Q: The target is an MBL fold metallo-hydrolase from a Candidatus Parcubacteria bacterium: MVVQYFGDGYFRIASGEATLLIDPPARARAKGGVRLITKIAPGSFLPVARDEVRFPGEYELEGWEIEGVSLQDGASTVYAARREDITMGIFGALRETHLGEVMEKLGSIDIFVCTLPSGKDASFSVAEKALKALEPPLAIVGAEPREASRIMEKFNSRAEQLEKVTVKRKDLTEGERLLVLTPLAK

The starting design is a 63-residue minibinder: GSMRLRLNEEIKFLVYADKVDEGKAQIAASFARLGYEVESFEVEDSGDPDTRFVNARIRRAAD

Modelled complex:
């Protein structure tokens, strides 16, 4: 699988000819791709496009097996996306609350994909606590350069900063790796 | 492709406080396009005066 980050929560995940777009801008599409939306604005229930997932449930779309679980905030959904024996956990902006309940419902996750929380009072410390508590076998964090520098400083010997990453099943046996992706041009 | 909600799922939606009825209508319409219907809505405080939770119990249509 190849994982790229474009800023503002937007990831592309490619597995052979299959593509998964995470929180893409409205016009970003991939031929034969699936759009996963992890957070919706209040009242944003417009008709769901055929290539889009934004609610909990079980989906089989474009070569992906997807399970979505709602958080209790009325706006967020976390996903497990499976293809070729790899399960991606799609978390959106990482939060420490409710993760245990979500993890129980989703089951085993090979690769965690997330971003730091954003907003006026976006707290790096909340995301840091969640990453340390989860201790994921492999985590991919999309971050702006300043945020990436903070993650690298805090996690030092376990963290690598990249512009993109290629992940193979053999990379999942090494345990506790943190990959920090900085934005590419869209 | 296929979609399948868990049977008798209750899903919590955040809506603006002055658009609850519009929010219910939009939720119902969105799921109807997917072959589901809302059995009931329950509205509760969200902890933010500008929003409400709308809890929707959803089932497969034609059941």
């Amino acid at each position: 699988m190849v994982v790229q980050y474009f800023g503002d929560g937007y990831f592309r995940i490619a597995s052979g000819e299959a593509t998964l777009l995470i929180d893409p801008p409205a016009r970003a599409r991939a031929k034969g791709g699936v759009r996963l939306i992890t957070k919706i604005a209040p009242g944003s229930f417009l008709p769901v496009a055929r290539d889009e997932v934004r609610f909990p449930g079980e989906y089989e779309l474009e070569g992906w097996e997807i399970e979505g679980v709602s958080l209790q905030d009325g706006a967020s959904t976390v996903y497990a996306a499976r293809r070729e024996d790899i399960t991606m956990g799609i978390f959106g902006a990482l939060r420490e609350t409710h993760l245990g309940e979500v993890m129980e419902k989703l089951g085993s996750i090979d690769i965690f994909v997330c971003t730091l929380p954003s907003g006026k009072d976006a707290s790096f410390s909340v995301a840091e606590k969640a990453l340390k508590a989860l201790e994921p076998p492999l985590a991919i964090v999309g971050a702006e350069p300043r945020e990436a520098s903070r993650i690298m400083e805090k996690f030092n010997s376990r963290a690598e900063q990249l512009e993109k990453v290629t992940v193979k099943r053999k990379d999942l046996t090494e345990g506790e790796r943190l990959l920090v992706l900085t934005p590419l041009a869209k | 492709g296929s979609m399948r909600l868990r049977l008798n799922e209750e899903i919590k939606f955040l809506v603006y406080a002055d658009k609850v009825d519009e929010g219910k209508a939009q939720i119902a319409a969105s799921f109807a396009r997917l072959g589901y219907e809302v059995e009931s809505f329950e509205v509760e405080d969200s902890g933010d005066p500008d929003t409400r939770f709308v809890n929707a119990r959803i089932r497969r249509a034609a059941d």

Where do they meet?

A: The binder's first strand lies along the target's strand around E58, Y59 and E60. Its second strand and first helix cover target loops bearing P42, F45, F55, P56 and G74. Every structure and binding outcome here comes from computation, with nothing measured. Each variant is compared with the template, the best design so far.

Q: Do R to E at position 4 and R to E at position 6 weaken the binder's hold?

A: Yes, the predicted hold is reduced, and no reliable pose emerges. In the template's first strand, R4 pairs backbones with target E58, and R6 forms a salt bridge with target E67. Glutamates would probably be repelled by this acidic patch.

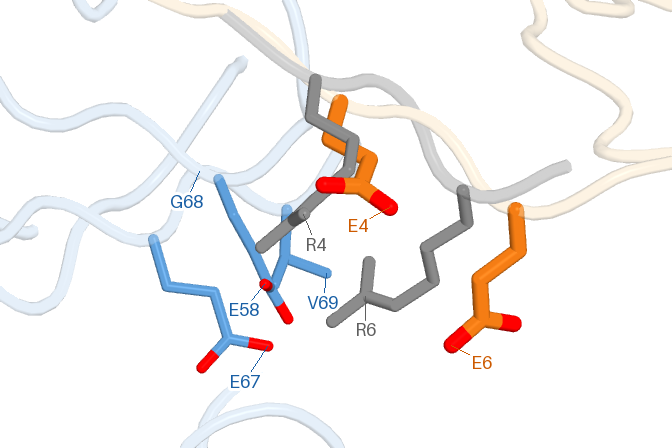
R to E at positions 4 and 6 near target E58 and E67, with old side chains gray, new ones orange and target residues blue. Each close-up shows one of several predicted models, with close polar atoms joined by dashes; only those that persist from model to model count as bonds in the text.

Q: Can I to P at position 11 with T to P at position 51 be considered beneficial?

A: No, the pair is predicted to be detrimental, leaving the pose uncertain. Binder I11 rests against target P56, while T51 only grazes target P42. Both sit in strands, which proline may disrupt because it lacks a backbone NH.

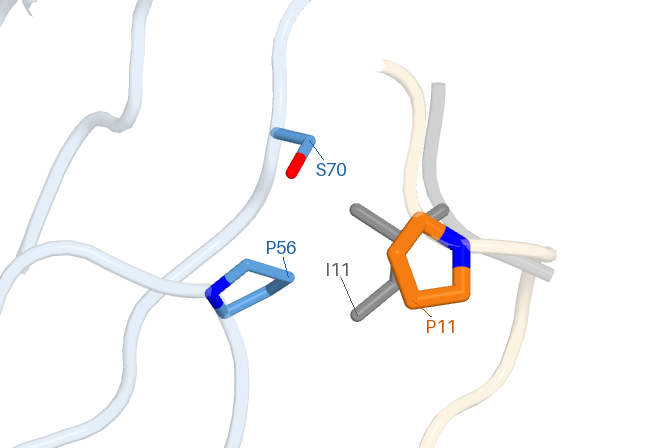
I to P at position 11, overlaid on the template's pose near target P56 and S70.

Q: Do F to E at position 13 and Y to N at position 16 improve binding?

A: No, predicted binding is far worse, with no dependable pose. On the second strand, F13 packs against target F45 and F55, and Y16 against target P42. Polar replacements presumably suit these greasy surfaces poorly.

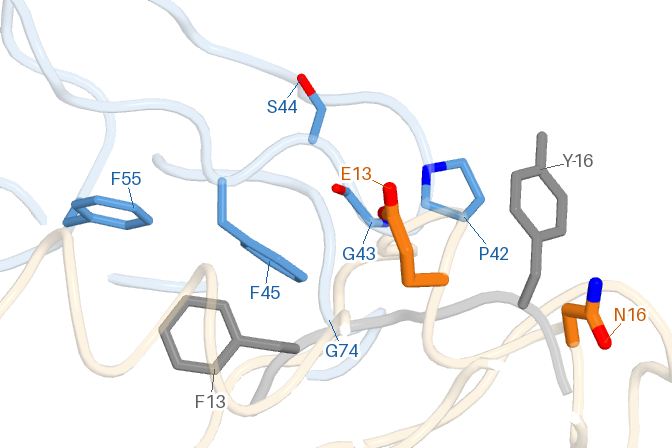
F to E at position 13 and Y to N at position 16, overlaid on the template's pose near target P42, F45 and F55.

Q: Claim: R to V at position 33 with F to K at position 53 makes a better binder. Agree or disagree?

A: Agree, it is predicted to bind far better and becomes the template. On the helix, R33 leaned on target P47, whereas valine brushes target V48. On the fourth strand, F53 covered target D73 and G74, whereas lysine hydrogen-bonds to the backbone of target Q72. Binder L5 also gains packing against target Y59, though L14 loses its contacts with target P42 and G43. Lysine may suit that polar loop, but either substitution could account for the gain.

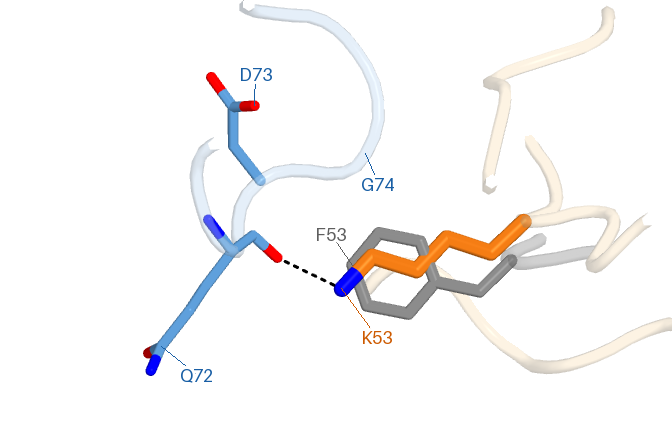
F to K at position 53, beside target Q72, D73 and G74.

Q: With R to M at position 4 and Y to M at position 16, does the variant bind less well?

A: Yes, far less well in the prediction. In this template, R4 makes a backbone hydrogen bond and a salt bridge with target E60, and Y16 packs against target P42 and bonds to its backbone. The methionines keep none of this, merely skimming target E58 and P42.

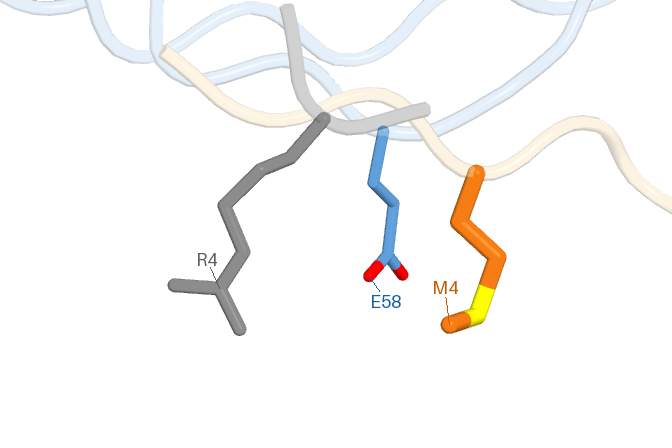
R to M at position 4 near target E58, with the old binder overlaid on the new pose.

Q: Is L to F at position 7 with N to F at position 8 worth synthesizing for tighter binding?

A: No, it is expected to bind far worse, and its placement is unresolved. L7 ends the first strand against target Y59, and N8, in the following loop, pairs backbones with target P56. The rings may be too bulky for this turn.

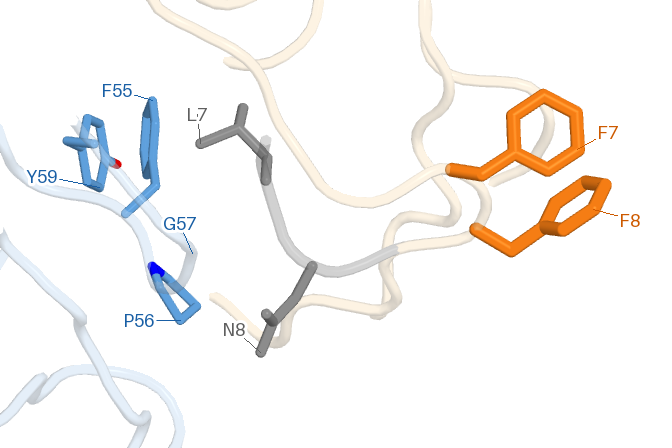
L to F at position 7 and N to F at position 8, overlaid on the template's pose near target P56 and Y59.

Q: Do R to M at position 4 and R to E at position 6 loosen the hold?

A: Yes, the modelled hold is greatly reduced, without a trustworthy pose. These arginines pair backbones and form salt bridges with target E60 and E58, respectively. Removing their positive charge and adding an acid probably undermines the strand pairing.

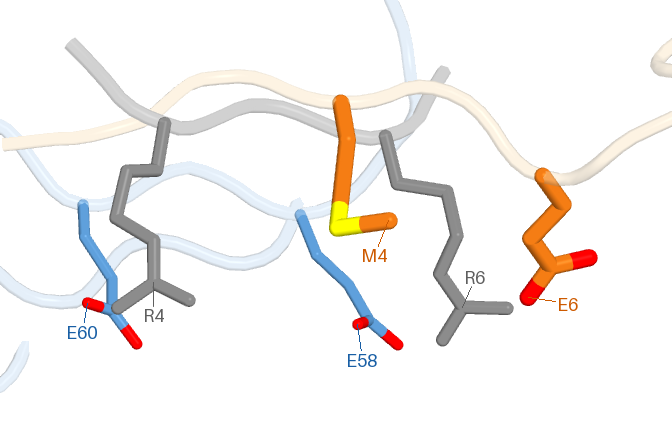
R to M at position 4 and R to E at position 6, overlaid on the template's pose near target E58 and E60.

Q: Are L to R at position 14 and Y to F at position 16 beneficial together?

A: No, they are predicted to be detrimental. Arginine keeps the second-strand leucine's contacts with target G74 and A75 and adds a bond to the backbone of target D73. Phenylalanine still packs against target P42 but lacks the hydroxyl and loses the hydrogen bond there. That loss may matter, as may binder A29 leaving target L46.

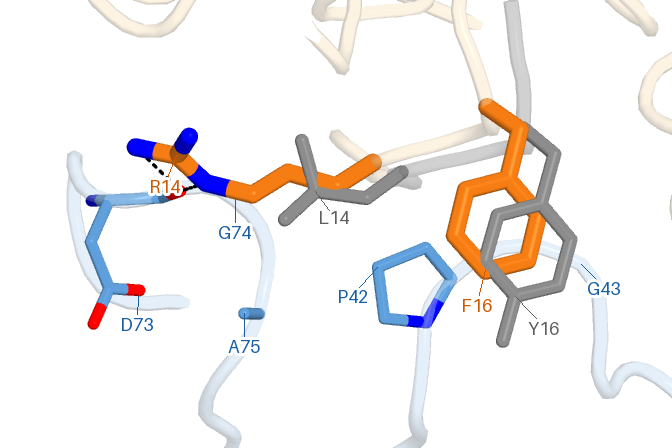
L to R at position 14 and Y to F at position 16, near target P42, D73 and A75.

Q: Do N to A at position 8 and S to A at position 30 improve binding?

A: Yes, predicted binding improves, making this the template. A8 preserves the contacts with target P56. On the helix, S30 bonded to the backbone of target F45 and packed against target F55; alanine sits lightly among target F45, L46, V48 and F55. A small nonpolar residue may suit that hydrophobic patch. Binder F13 also gains a backbone bond to target G74.

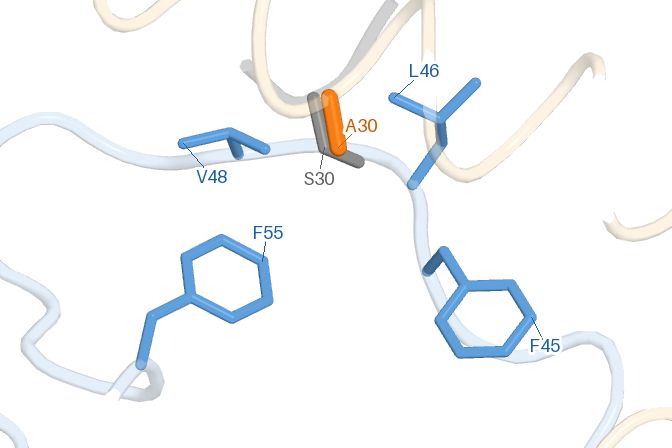
S to A at position 30, among target F45, L46, V48 and F55.

Q: Claim: Q to L at position 26 with V to F at position 33 binds better. Agree or disagree?

A: Disagree; it is predicted to bind far worse. These helix positions still contact target F45 and V48, respectively, but binder A29 loses target L46, and F13 loses its bond to target G74. The larger ring might shift the helix.

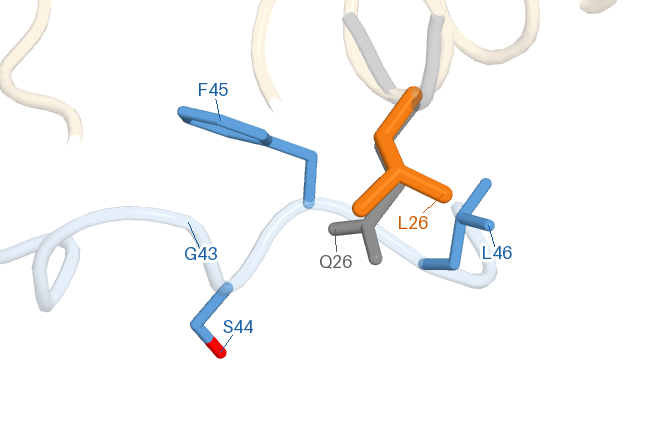
Q to L at position 26, beside target F45 and L46.

Q: Does the variant with I to L at position 11 and Y to L at position 16 bind less well?

A: Yes, its computed binding is much poorer. The leucines retain packing against target P56 and P42, and only binder F13's bond to target G74 disappears, so contacts explain little. Isoleucine and tyrosine generally favor strands more than leucine does, which may contribute.

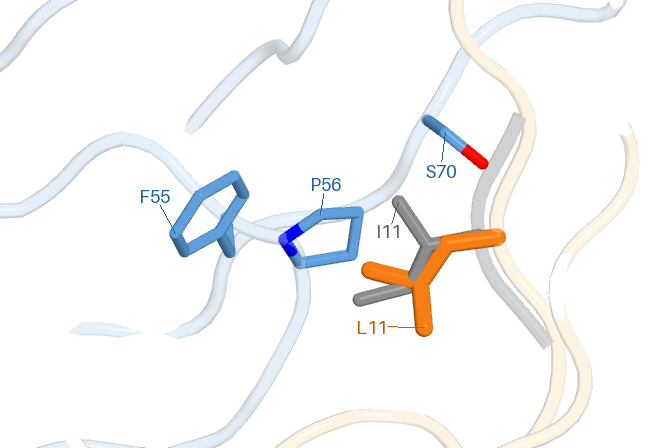
I to L at position 11, near target F55 and P56.

Q: Would R to M at position 4 with L to K at position 7 be worth making?

A: No, it is expected to bind worse. M4 loses the backbone bond to target E60, K7 gives up leucine's packing against target Y59, and binder A8 leaves target P56. The first strand appears to loosen at both ends.

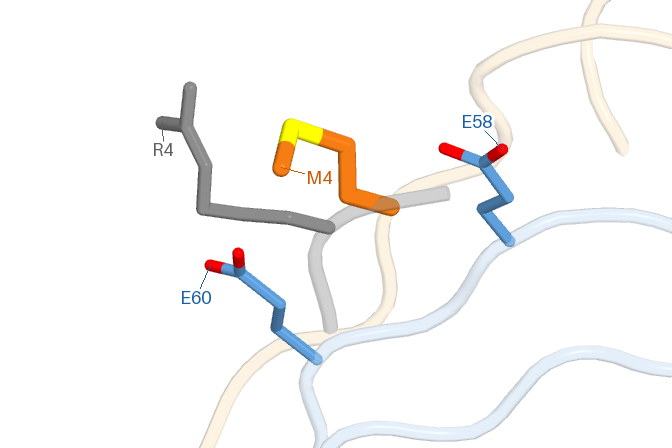
R to M at position 4, near target E58 and E60.

Q: Do K to P at position 12 and A to E at position 29 reduce the hold?

A: No, the predicted hold becomes firmer, and this is the new template. On the second strand, K12 hydrogen-bonded to target Q72; proline instead nestles against target S70 and G74, perhaps also stiffening the backbone. On the helix, E29 touches target L46 as alanine did. Their separate contributions are unknown.

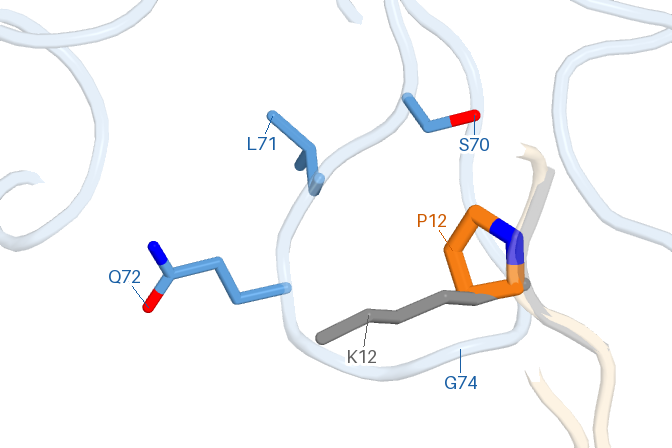
K to P at position 12, beside target S70, Q72 and G74.

Q: Can F to V at position 13 with I to L at position 27 be regarded as beneficial?

A: Yes, it is predicted to be beneficial and is carried forward. Valine keeps target F45 but relinquishes target F55, which the helix's L27 now reaches alongside F45. Binder I11 also meets target F55, and L14 regains target P42 and G43. The smaller side chain may let its neighbors settle closer.

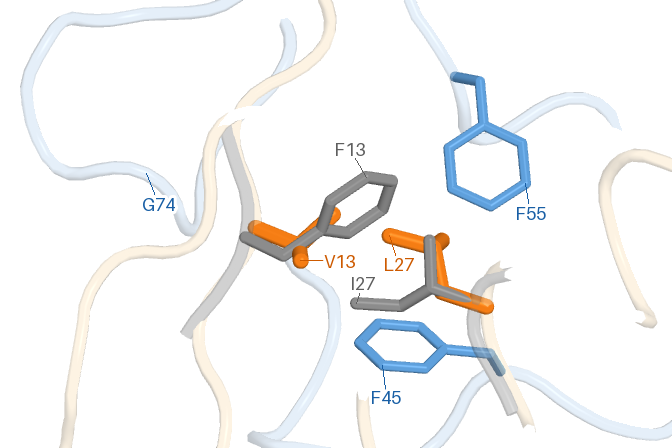
F to V at position 13 and I to L at position 27, against target F45 and F55.

Q: Do L to W at position 27 and E to M at position 29 improve binding?

A: No, modelled binding worsens. Tryptophan adds target I40 to leucine's partners, but binder V13 and V15 lose target F45, suggesting crowding. M29 also fails to keep steady contact with target L46.

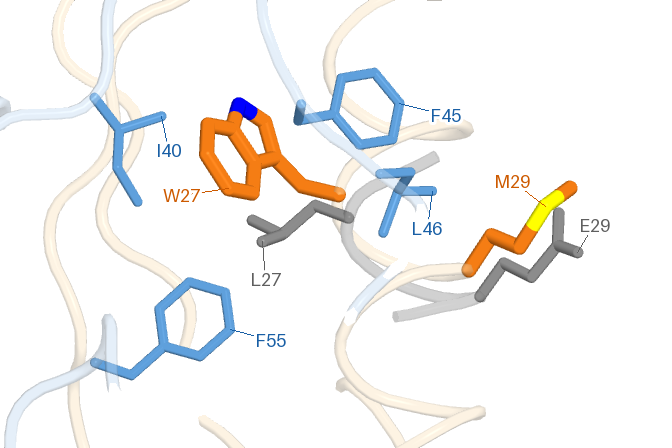
L to W at position 27 and E to M at position 29, near target I40, F45, L46 and F55.

Q: Claim: V to K at position 13 with V to F at position 15 binds better. Agree or disagree?

A: Disagree; predicted binding is far worse. Both second-strand valines packed against target F45, and neither replacement does. Binder L14 also loses target P42 and G43. Charge and bulk seem ill suited to this snug hydrophobic spot.

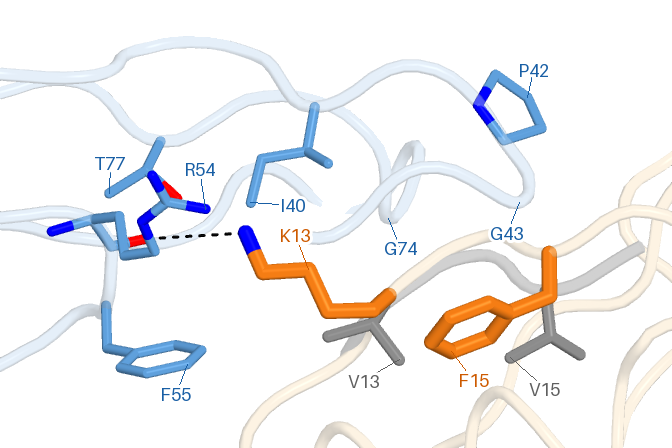
V to K at position 13 and V to F at position 15, near target I40, P42 and G74.

Q: Which design comes out best?

A: The template that gained V13 and L27, with a confidently modelled interface and far better predicted binding than the start: GSMRLRLAEEIPVLVYADKVDEGKAQLAEAFAVLGYEVESFEVEDSGDPDTRKVNARIRRAAD

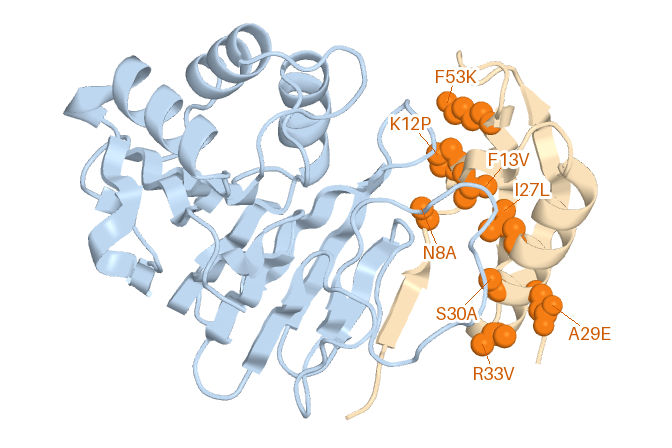
The final complex, with the target pale blue, the binder pale orange and side chains that differ from the start as orange spheres.

Q: What does this target want from a binder?

A: The predictions favor a first strand paired with the target's acidic edge, with arginines at binder positions 4 and 6 and leucine at 7 against target Y59. Around target F45, F55 and P56, they favor modest hydrophobic side chains: binder I11, V13, V15, L27 and A30, with V33 against target V48. Binder P12, L14, Y16 and K53 suit the target loops bearing P42 and G74.

They disfavor acids or methionine in place of those arginines, charge at binder positions 7 and 13, proline at 11 or 51, replacing Y16, and large rings at 7, 8, 15, 27 or 33. Because the substitutions come in pairs, each single-position preference remains an inference.